The site on this bacterial HTH HARE-type domain-containing protein poses a problem of mixed chemistry. A helix presents alanines, a tyrosine and a leucine, offering a modest nonpolar surface, while positively charged lysine and arginine side chains stand around it. A binder has to cover the one while accommodating the other, and here the candidate is an 80-residue helical minibinder.

Target sequence: MGTKKTKTTSKMTPAKKATAPKTKKADKPKRTSALDAAATVLKKAGKPMRSQELIDAMASQGLWKSPGGKTPHATLYAAILREITAKGKEARFKKVERGQFEFAG

Starting binder: DDAEDMLFALEDALEIVIKKAKKTGLKEAYKKLIEKLFDLLDEVVENGAEKAKDKAKEVLQEFDGEIKKEVKKLLKDFLK

The predicted pose of the binder on its target:
Amino acid sequence: MGTKKTKTTSKMTPAKKATAPKTKKADKPKRTSALDAAATVLKKAGKPMRSQELIDAMASQGLWKSPGGKTPHATLYAAILREITAKGKEARFKKVERGQFEFAG
Amino acid sequence: DDAEDMLFALEDALEIVIKKAKKTGLKEAYKKLIEKLFDLLDEVVENGAEKAKDKAKEVLQEFDGEIKKEVKKLLKDFLK
């Protein structure tokens, strides 16, 4: 039986393995996560993307899922515009062309 | 798509208004206008371009004086 091996290196920190922070985050999608996921996709792509492309990529990469709304790409578009408008140069997005955004952060 | 075209037009209008708000210091009126332009964005997203045109007419009526002239100019394509 190889059971005497070792949790020894983790003996002083078994709590870190049972720690709930990771498991809780996986349970539900969030609106703020949609913007975070879009920023991540744009940063990775290194090029401008349209809102529909962002929706598709975020879902494909498992970063975010649309909750089944009416037009998730238009909703994301409006949300990105709101951040650009509210934060200006501090926004994580910038408009490149009509309907296309890229990472600004 | 008509909804996408309206989102682009609202984006352009927002950019103009934000620049003016920064230059003029008329933050209250321009803050209200910015909020109303986002309300129009929401209308396009939720209910489509035709309902957004109706809402644009209502938004214009919420402003008076010089700002109303600016709002009318910004929303010209919506108020045909």

All structures and outcomes here are predictions from a structural model, plausible but untested by experiment.

At the start, the binder's first helix lays Leu7 against target Ala74, Phe8 against Arg98 and Ile18 against Thr85. Its Glu11 hydrogen-bonds to target Tyr77, touches Leu81 and forms a salt bridge with Lys95, while its Asp12 and Glu15 pair with Arg98 and Lys95, respectively. On the second helix, Phe38 covers target Leu81, Arg82 and Thr85, Asp42 pairs with Arg82, and Val45 meets Ala74 and Thr75. Each design makes substitutions in the incumbent, the best binder so far, and is compared with it.

## Design 1

With I16V, D42E, V45A and I67V, predicted affinity increases. Binder Glu42, one methylene longer than aspartate, keeps the salt bridge to target Arg82 and also reaches Arg31. Binder Ala45 gives up Thr75 but stays against Ala74 and gains a backbone hydrogen bond with Thr71, perhaps because a smaller side chain lets the helix approach more closely. Binder Asp39 now pairs with Arg82 too, while positions 16 and 67 make no lasting contact. The credit cannot be divided, and all four substitutions carry forward.

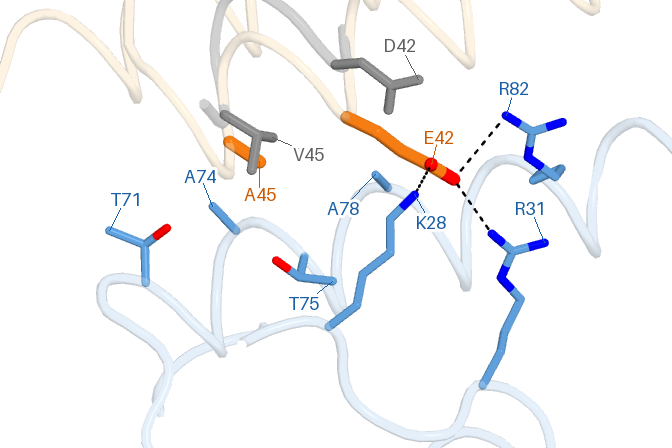
V45A and D42E near target Arg31, Thr71, Ala74 and Arg82, with old side chains gray, new ones orange and target residues blue. Only one of the repeated predictions is pictured each time, with dashes for its possible hydrogen bonds; the text follows the consensus of the predictions, so the two can differ.

## Design 2

F8W, E11M and A45T together score far below the incumbent. The model cannot place this binder reliably, so only the old contacts offer clues. Methionine could imitate the packing of binder Glu11 against target Tyr77 and Leu81, but lacks the carboxylate that engages Tyr77 and Lys95. The larger residues at binder positions 8 and 45 may add crowding.

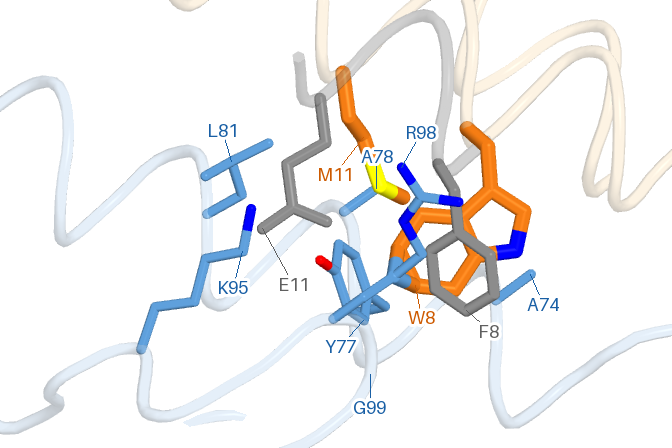
E11M and F8W with target Tyr77, Leu81, Lys95 and Arg98.

## Design 3

The pair L7E and L41K is inferior by the score, and its binding mode is uncertain. In the incumbent, binder Leu7 and Leu41 rest on target Ala74 and Ala78. An alanine methyl group cannot compensate a charge that is stripped of water, which probably makes both places poor homes for an ionized side chain.

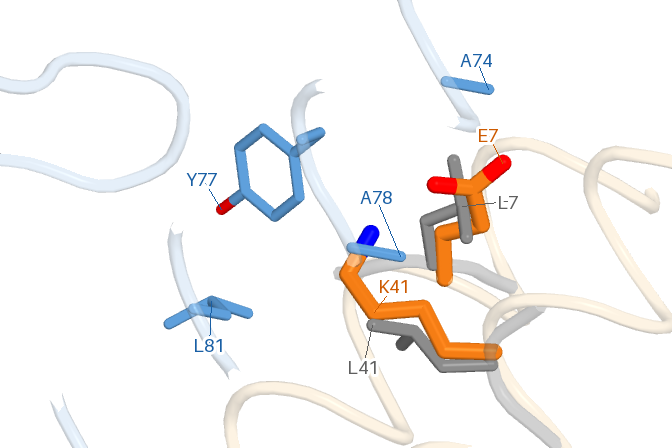
L41K and L7E, laid onto the earlier design's pose, near target Ala74 and Ala78.

## Design 4

When E15T, D39A and E42W are combined, predicted affinity decreases, and no dependable complex emerges. All three remove a binder carboxylate from a salt bridge: Glu15 with target Lys95, Asp39 with Arg82, and Glu42 with Arg31 and Arg82. Poorer charge matching with this basic surface is the natural inference.

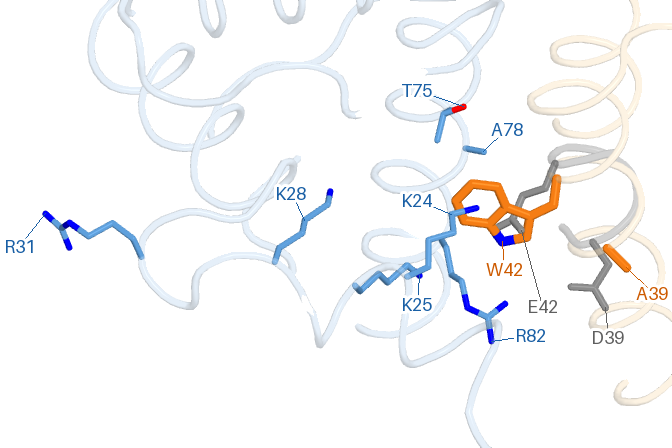
E42W and D39A with target Arg31, Ala78 and Arg82.

## Design 5

A binder carrying E11Y, D12Y and I18T is markedly inferior by the score. Its position on the target is unresolved. The tyrosines replace the acids that paired with target Lys95 and Arg98, and threonine shortens the side chain that reached Thr85. Aromatic rings can lie against cations, but here they seem to be no replacement for opposite charges.

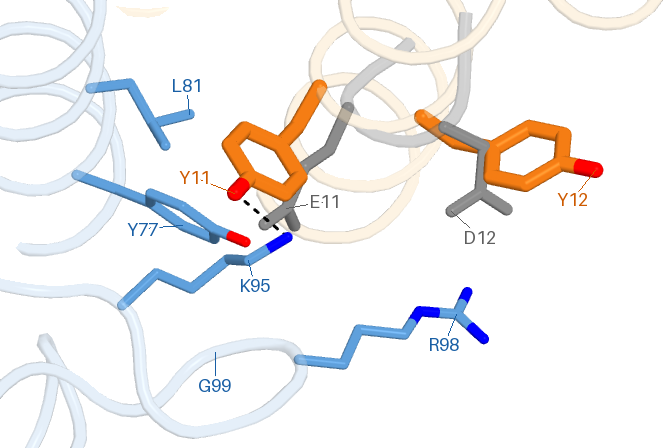
E11Y and D12Y with target Tyr77, Lys95 and Arg98.

## Design 6

F8V, E15R and E42M yield a design that scores below the incumbent, without a trustworthy docking. Valine lacks the ring that binder Phe8 laid against target Arg98. Arginine at binder position 15 could repel target Lys95, and methionine at 42 cannot pair with Arg31 or Arg82. Any of these could contribute.

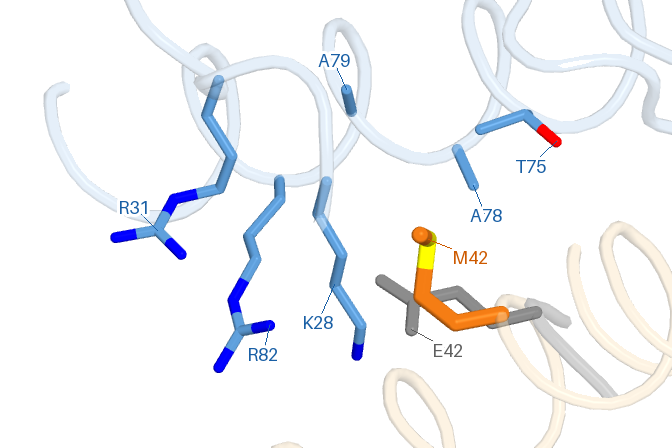
E42M with target Arg31, Ala78 and Arg82.

## Design 7

The combination A3L, F8Y and E43Y scores above the incumbent. Binder Leu3 reaches target Thr71, which alanine did not. Binder Tyr8 keeps an aromatic ring against target Arg98 and also contacts Tyr77, whereas Tyr43 makes no persistent contact. The added packing along the first helix plausibly explains the gain, and all three substitutions are retained.

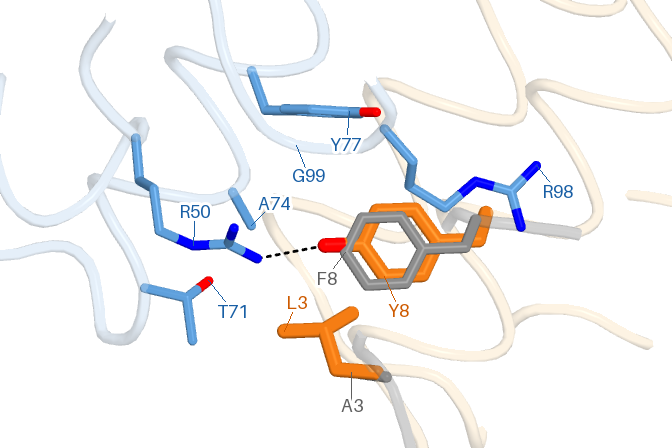
F8Y and A3L with target Thr71, Tyr77 and Arg98.

## Design 8

Next come E11Q, I34L, D39L and L41I, and predicted affinity decreases sharply. The model settles on no convincing arrangement. Glutamine preserves the shape of binder Glu11 but not its charge toward target Lys95, and Leu39 cannot form a salt bridge with Arg82. The other two substitutions reshape binder side chains that lay against target Ala78 (position 41) or only grazed Thr85 (position 34). Lost charge is a likely cause, though it is not isolated.

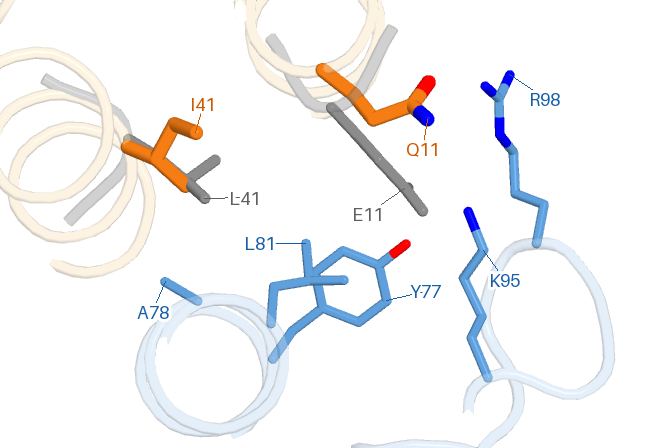
E11Q and L41I, superimposed on the earlier design's pose, near target Tyr77, Ala78 and Lys95.

## Design 9

With Y8R, E11P and F38D, the binder scores well below the incumbent and cannot be positioned with confidence. Each substitution has a chemical liability. Binder Arg8 would face the like charge of target Arg98, and Pro11 both removes the carboxylate and threatens the first helix. Binder Asp38 might suit target Arg82, but it surrenders the ring that also covered Leu81 and Thr85.

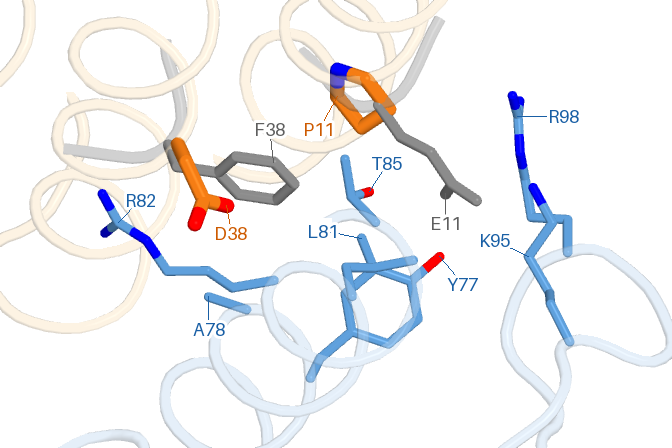
E11P and F38D, overlaid on the earlier design's pose, near target Tyr77, Leu81, Arg82 and Lys95.

## Design 10

L3F, E11L, E35D and A45Q bring a large decrease in predicted affinity, leaving the complex undefined. Leucine cannot reproduce the polar bonds from binder Glu11 to target Tyr77 and Lys95. Binder Phe3 and Gln45 both add bulk near target Thr71, where room may be limited. E35D shortens a side chain that only brushed target Arg82 and seems a less likely cause.

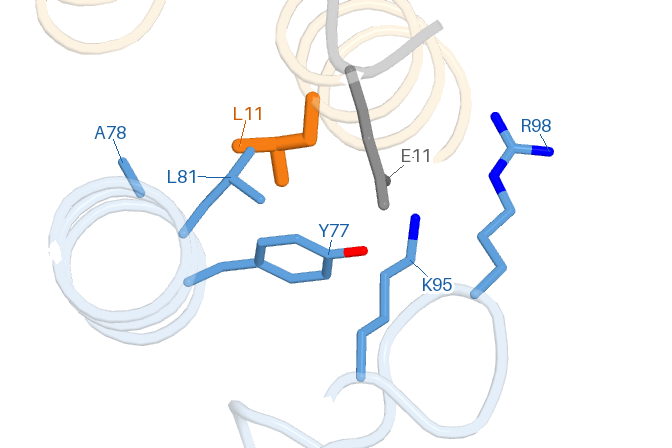
E11L with target Tyr77, Leu81 and Lys95.

## Design 11

The set D2M, F38L and F63L is superior by the score. Binder Leu38 still lies against target Arg82 and Thr85 but relinquishes Leu81, which binder Leu41 now contacts. Position 38 therefore does not need a ring, and the smaller residue may let the second helix settle differently. Binder Met2 and Leu63 have no stable target contacts but could also contribute. All three join the incumbent.

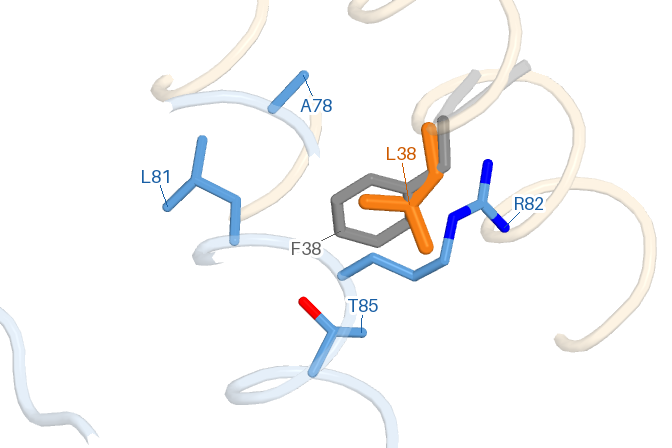
F38L with target Leu81, Arg82 and Thr85.

## Design 12

On adding D1S and A29V, predicted affinity increases. Neither binder position, one at the amino terminus and the other in the second helix, holds a contact with the target before or after. The contacts do not explain the gain, but both substitutions carry forward.

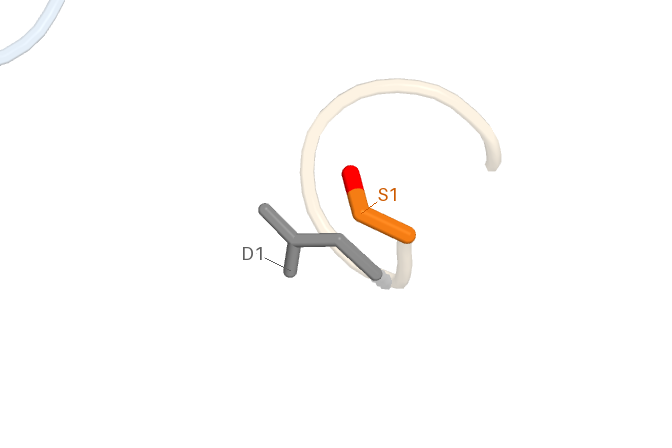
D1S, with no target residue close enough to be drawn.

## Design 13

L41A, K51A and L74N make the binder inferior by the score. Binder Ala41 loses target Leu81 and only skims Ala78. Binder Leu38 takes up contact with Leu81, apparently without making good the loss. Binder positions 51 and 74 lie off the interface, although a polar asparagine in place of leucine could unsettle the fourth helix.

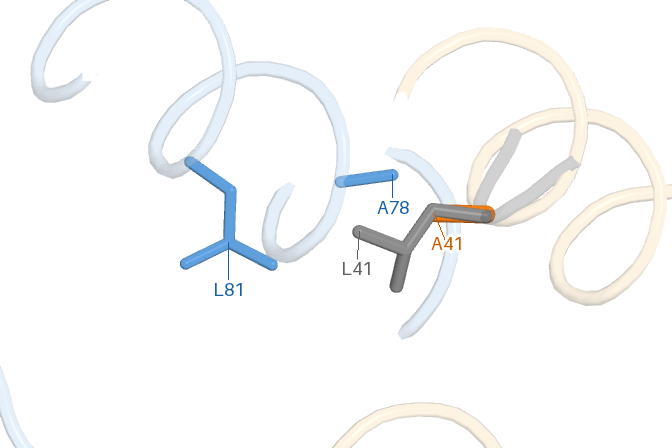
L41A with target Ala78 and Leu81.

## Design 14

Y8D, L38Q, D39W and E42Y score far below the incumbent, although several new contacts form. Binder Asp8 hydrogen-bonds to target Tyr77, pairs with Lys95 and touches Arg98. Binder Asp5 also pairs with Arg98, and Leu7 and Leu41 gain contacts with target Tyr77 and Ala78, respectively. However, binder Glu11 loses its hold on Tyr77.

On the binder's second helix, Gln38 scarcely reaches target Thr85 and Trp39 finds no lasting partner. Binder Tyr42 lies against target Arg82 and hydrogen-bonds to it, but the salt bridges from positions 39 and 42 are gone. The new contacts seem to be poor compensation for those they displace.

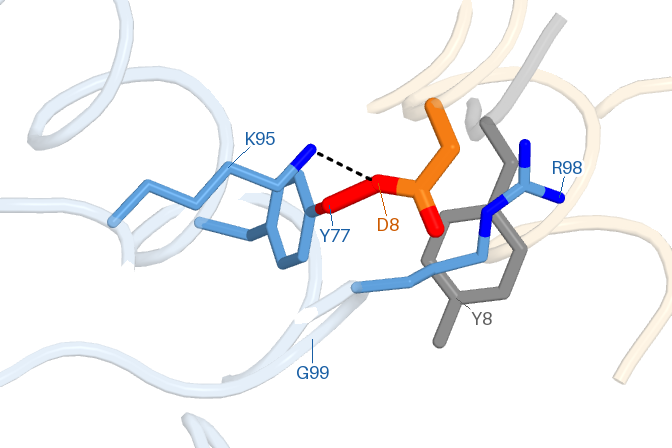
Y8D with target Tyr77, Lys95 and Arg98.

## Design 15

Under E11N, I18A and A45I, predicted affinity decreases steeply, and the binder's placement is doubtful. Asparagine is shorter than binder Glu11 and neutral, so it probably cannot link target Tyr77 and Lys95 in the same way. Isoleucine may crowd the close approach of binder position 45 to target Thr71 and Ala74. Binder Ile18 had only a marginal contact with Thr85 to lose.

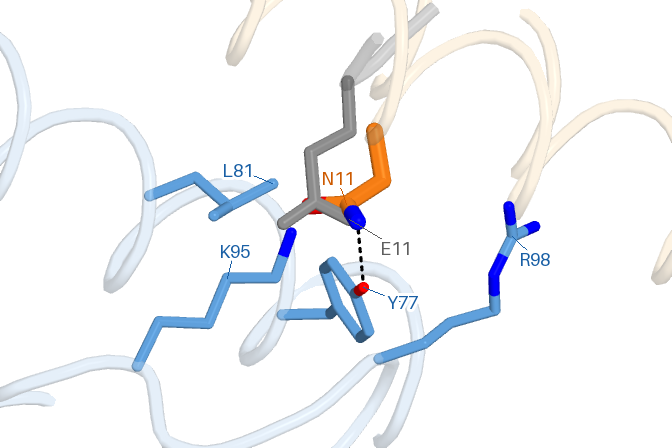
E11N with target Tyr77, Leu81 and Lys95.

## Design 16

The double substitution L38Y and A45H is strongly inferior by the score, with no reliable bound structure. Phenylalanine was accommodated at binder position 38, so a ring alone is unlikely to be the trouble, though tyrosine's hydroxyl might be. Histidine in place of binder Ala45 may be too large beside target Ala74 and could disrupt the backbone hydrogen bond with Thr71.

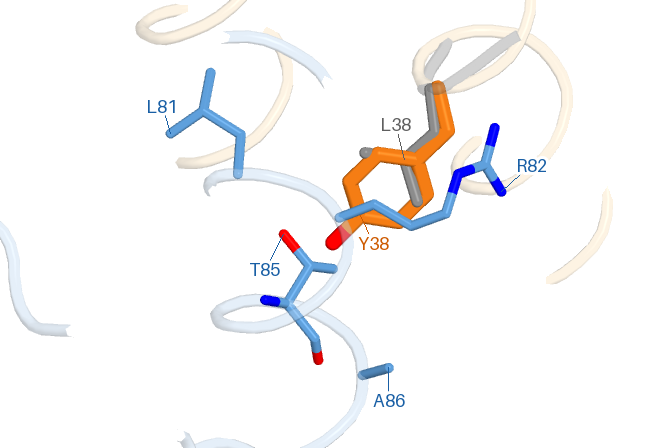
L38Y, placed on the earlier design's pose, near target Leu81, Arg82 and Thr85.

## Design 17

Together, E11V, L41V and A45Y score far below the incumbent, and the model offers no credible docking. The valines remove the binder carboxylate serving target Tyr77 and Lys95 and shorten the side chain that reached Leu81 from position 41. Tyrosine puts a large ring where binder Ala45 fitted against target Ala74. All three may weaken the fit.

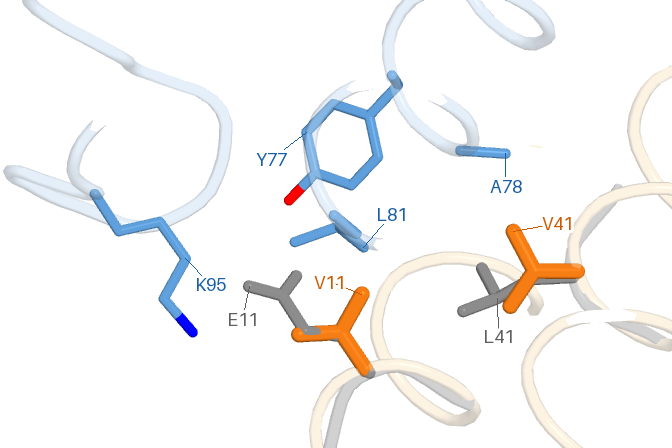
E11V and L41V, set onto the earlier design's pose, near target Tyr77, Leu81 and Lys95.

## Design 18

K20M and K51A leave predicted affinity essentially unchanged, so the incumbent stays. Neither binder position engages the target before or after. This suggests that the loss in design 13 came from L41A or L74N rather than from K51A.

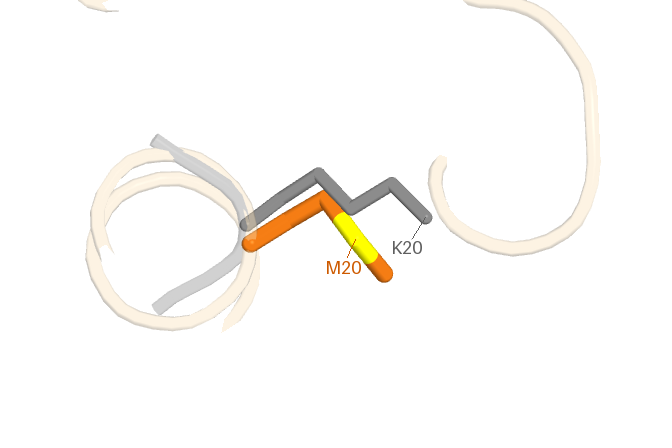
K20M, with no target residue near enough to be shown.

## What this target wants

The best binder is design 12, which accumulates the substitutions of designs 1, 7, 11 and 12. It scores far above the starting binder, and its interface is predicted with confidence.

Final binder: SMLEDMLYALEDALEVVIKKAKKTGLKEVYKKLIEKLLDLLEYVAENGAEKAKDKAKEVLQELDGEVKKEVKKLLKDFLK

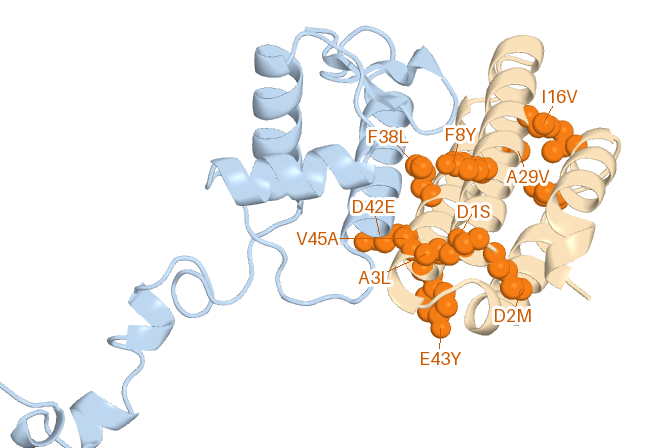
The final complex, with the target pale blue, the binder pale orange and side chains that differ from the start as orange spheres.

The predictions favor nonpolar packing along the target helix, bordered by acids that meet the basic residues. The strongest pattern is at binder Glu11, whose length and charge let it touch target Leu81, hydrogen-bond to Tyr77 and pair with Lys95. Every design that replaces it scores far lower, although each has other substitutions too. Binder Asp12 supplies the charge for target Arg98, and Asp39 and Glu42 do so for Arg82.

For packing, the model favors leucines at binder positions 3, 7, 38 and 41, against target Thr71, Ala74, Arg82 with Thr85, and Leu81, respectively. Position 8 suits an aromatic ring, with tyrosine spanning target Tyr77 and Arg98. Position 45 appears best kept small, as alanine, close to target Thr71 and Ala74.

Because the substitutions came in groups, these preferences are inferences. They argue against removing the interface acids, placing cations opposite target Lys95 or Arg98, putting charged or polar groups at the leucine positions, shortening binder Leu41, and adding bulk at position 45.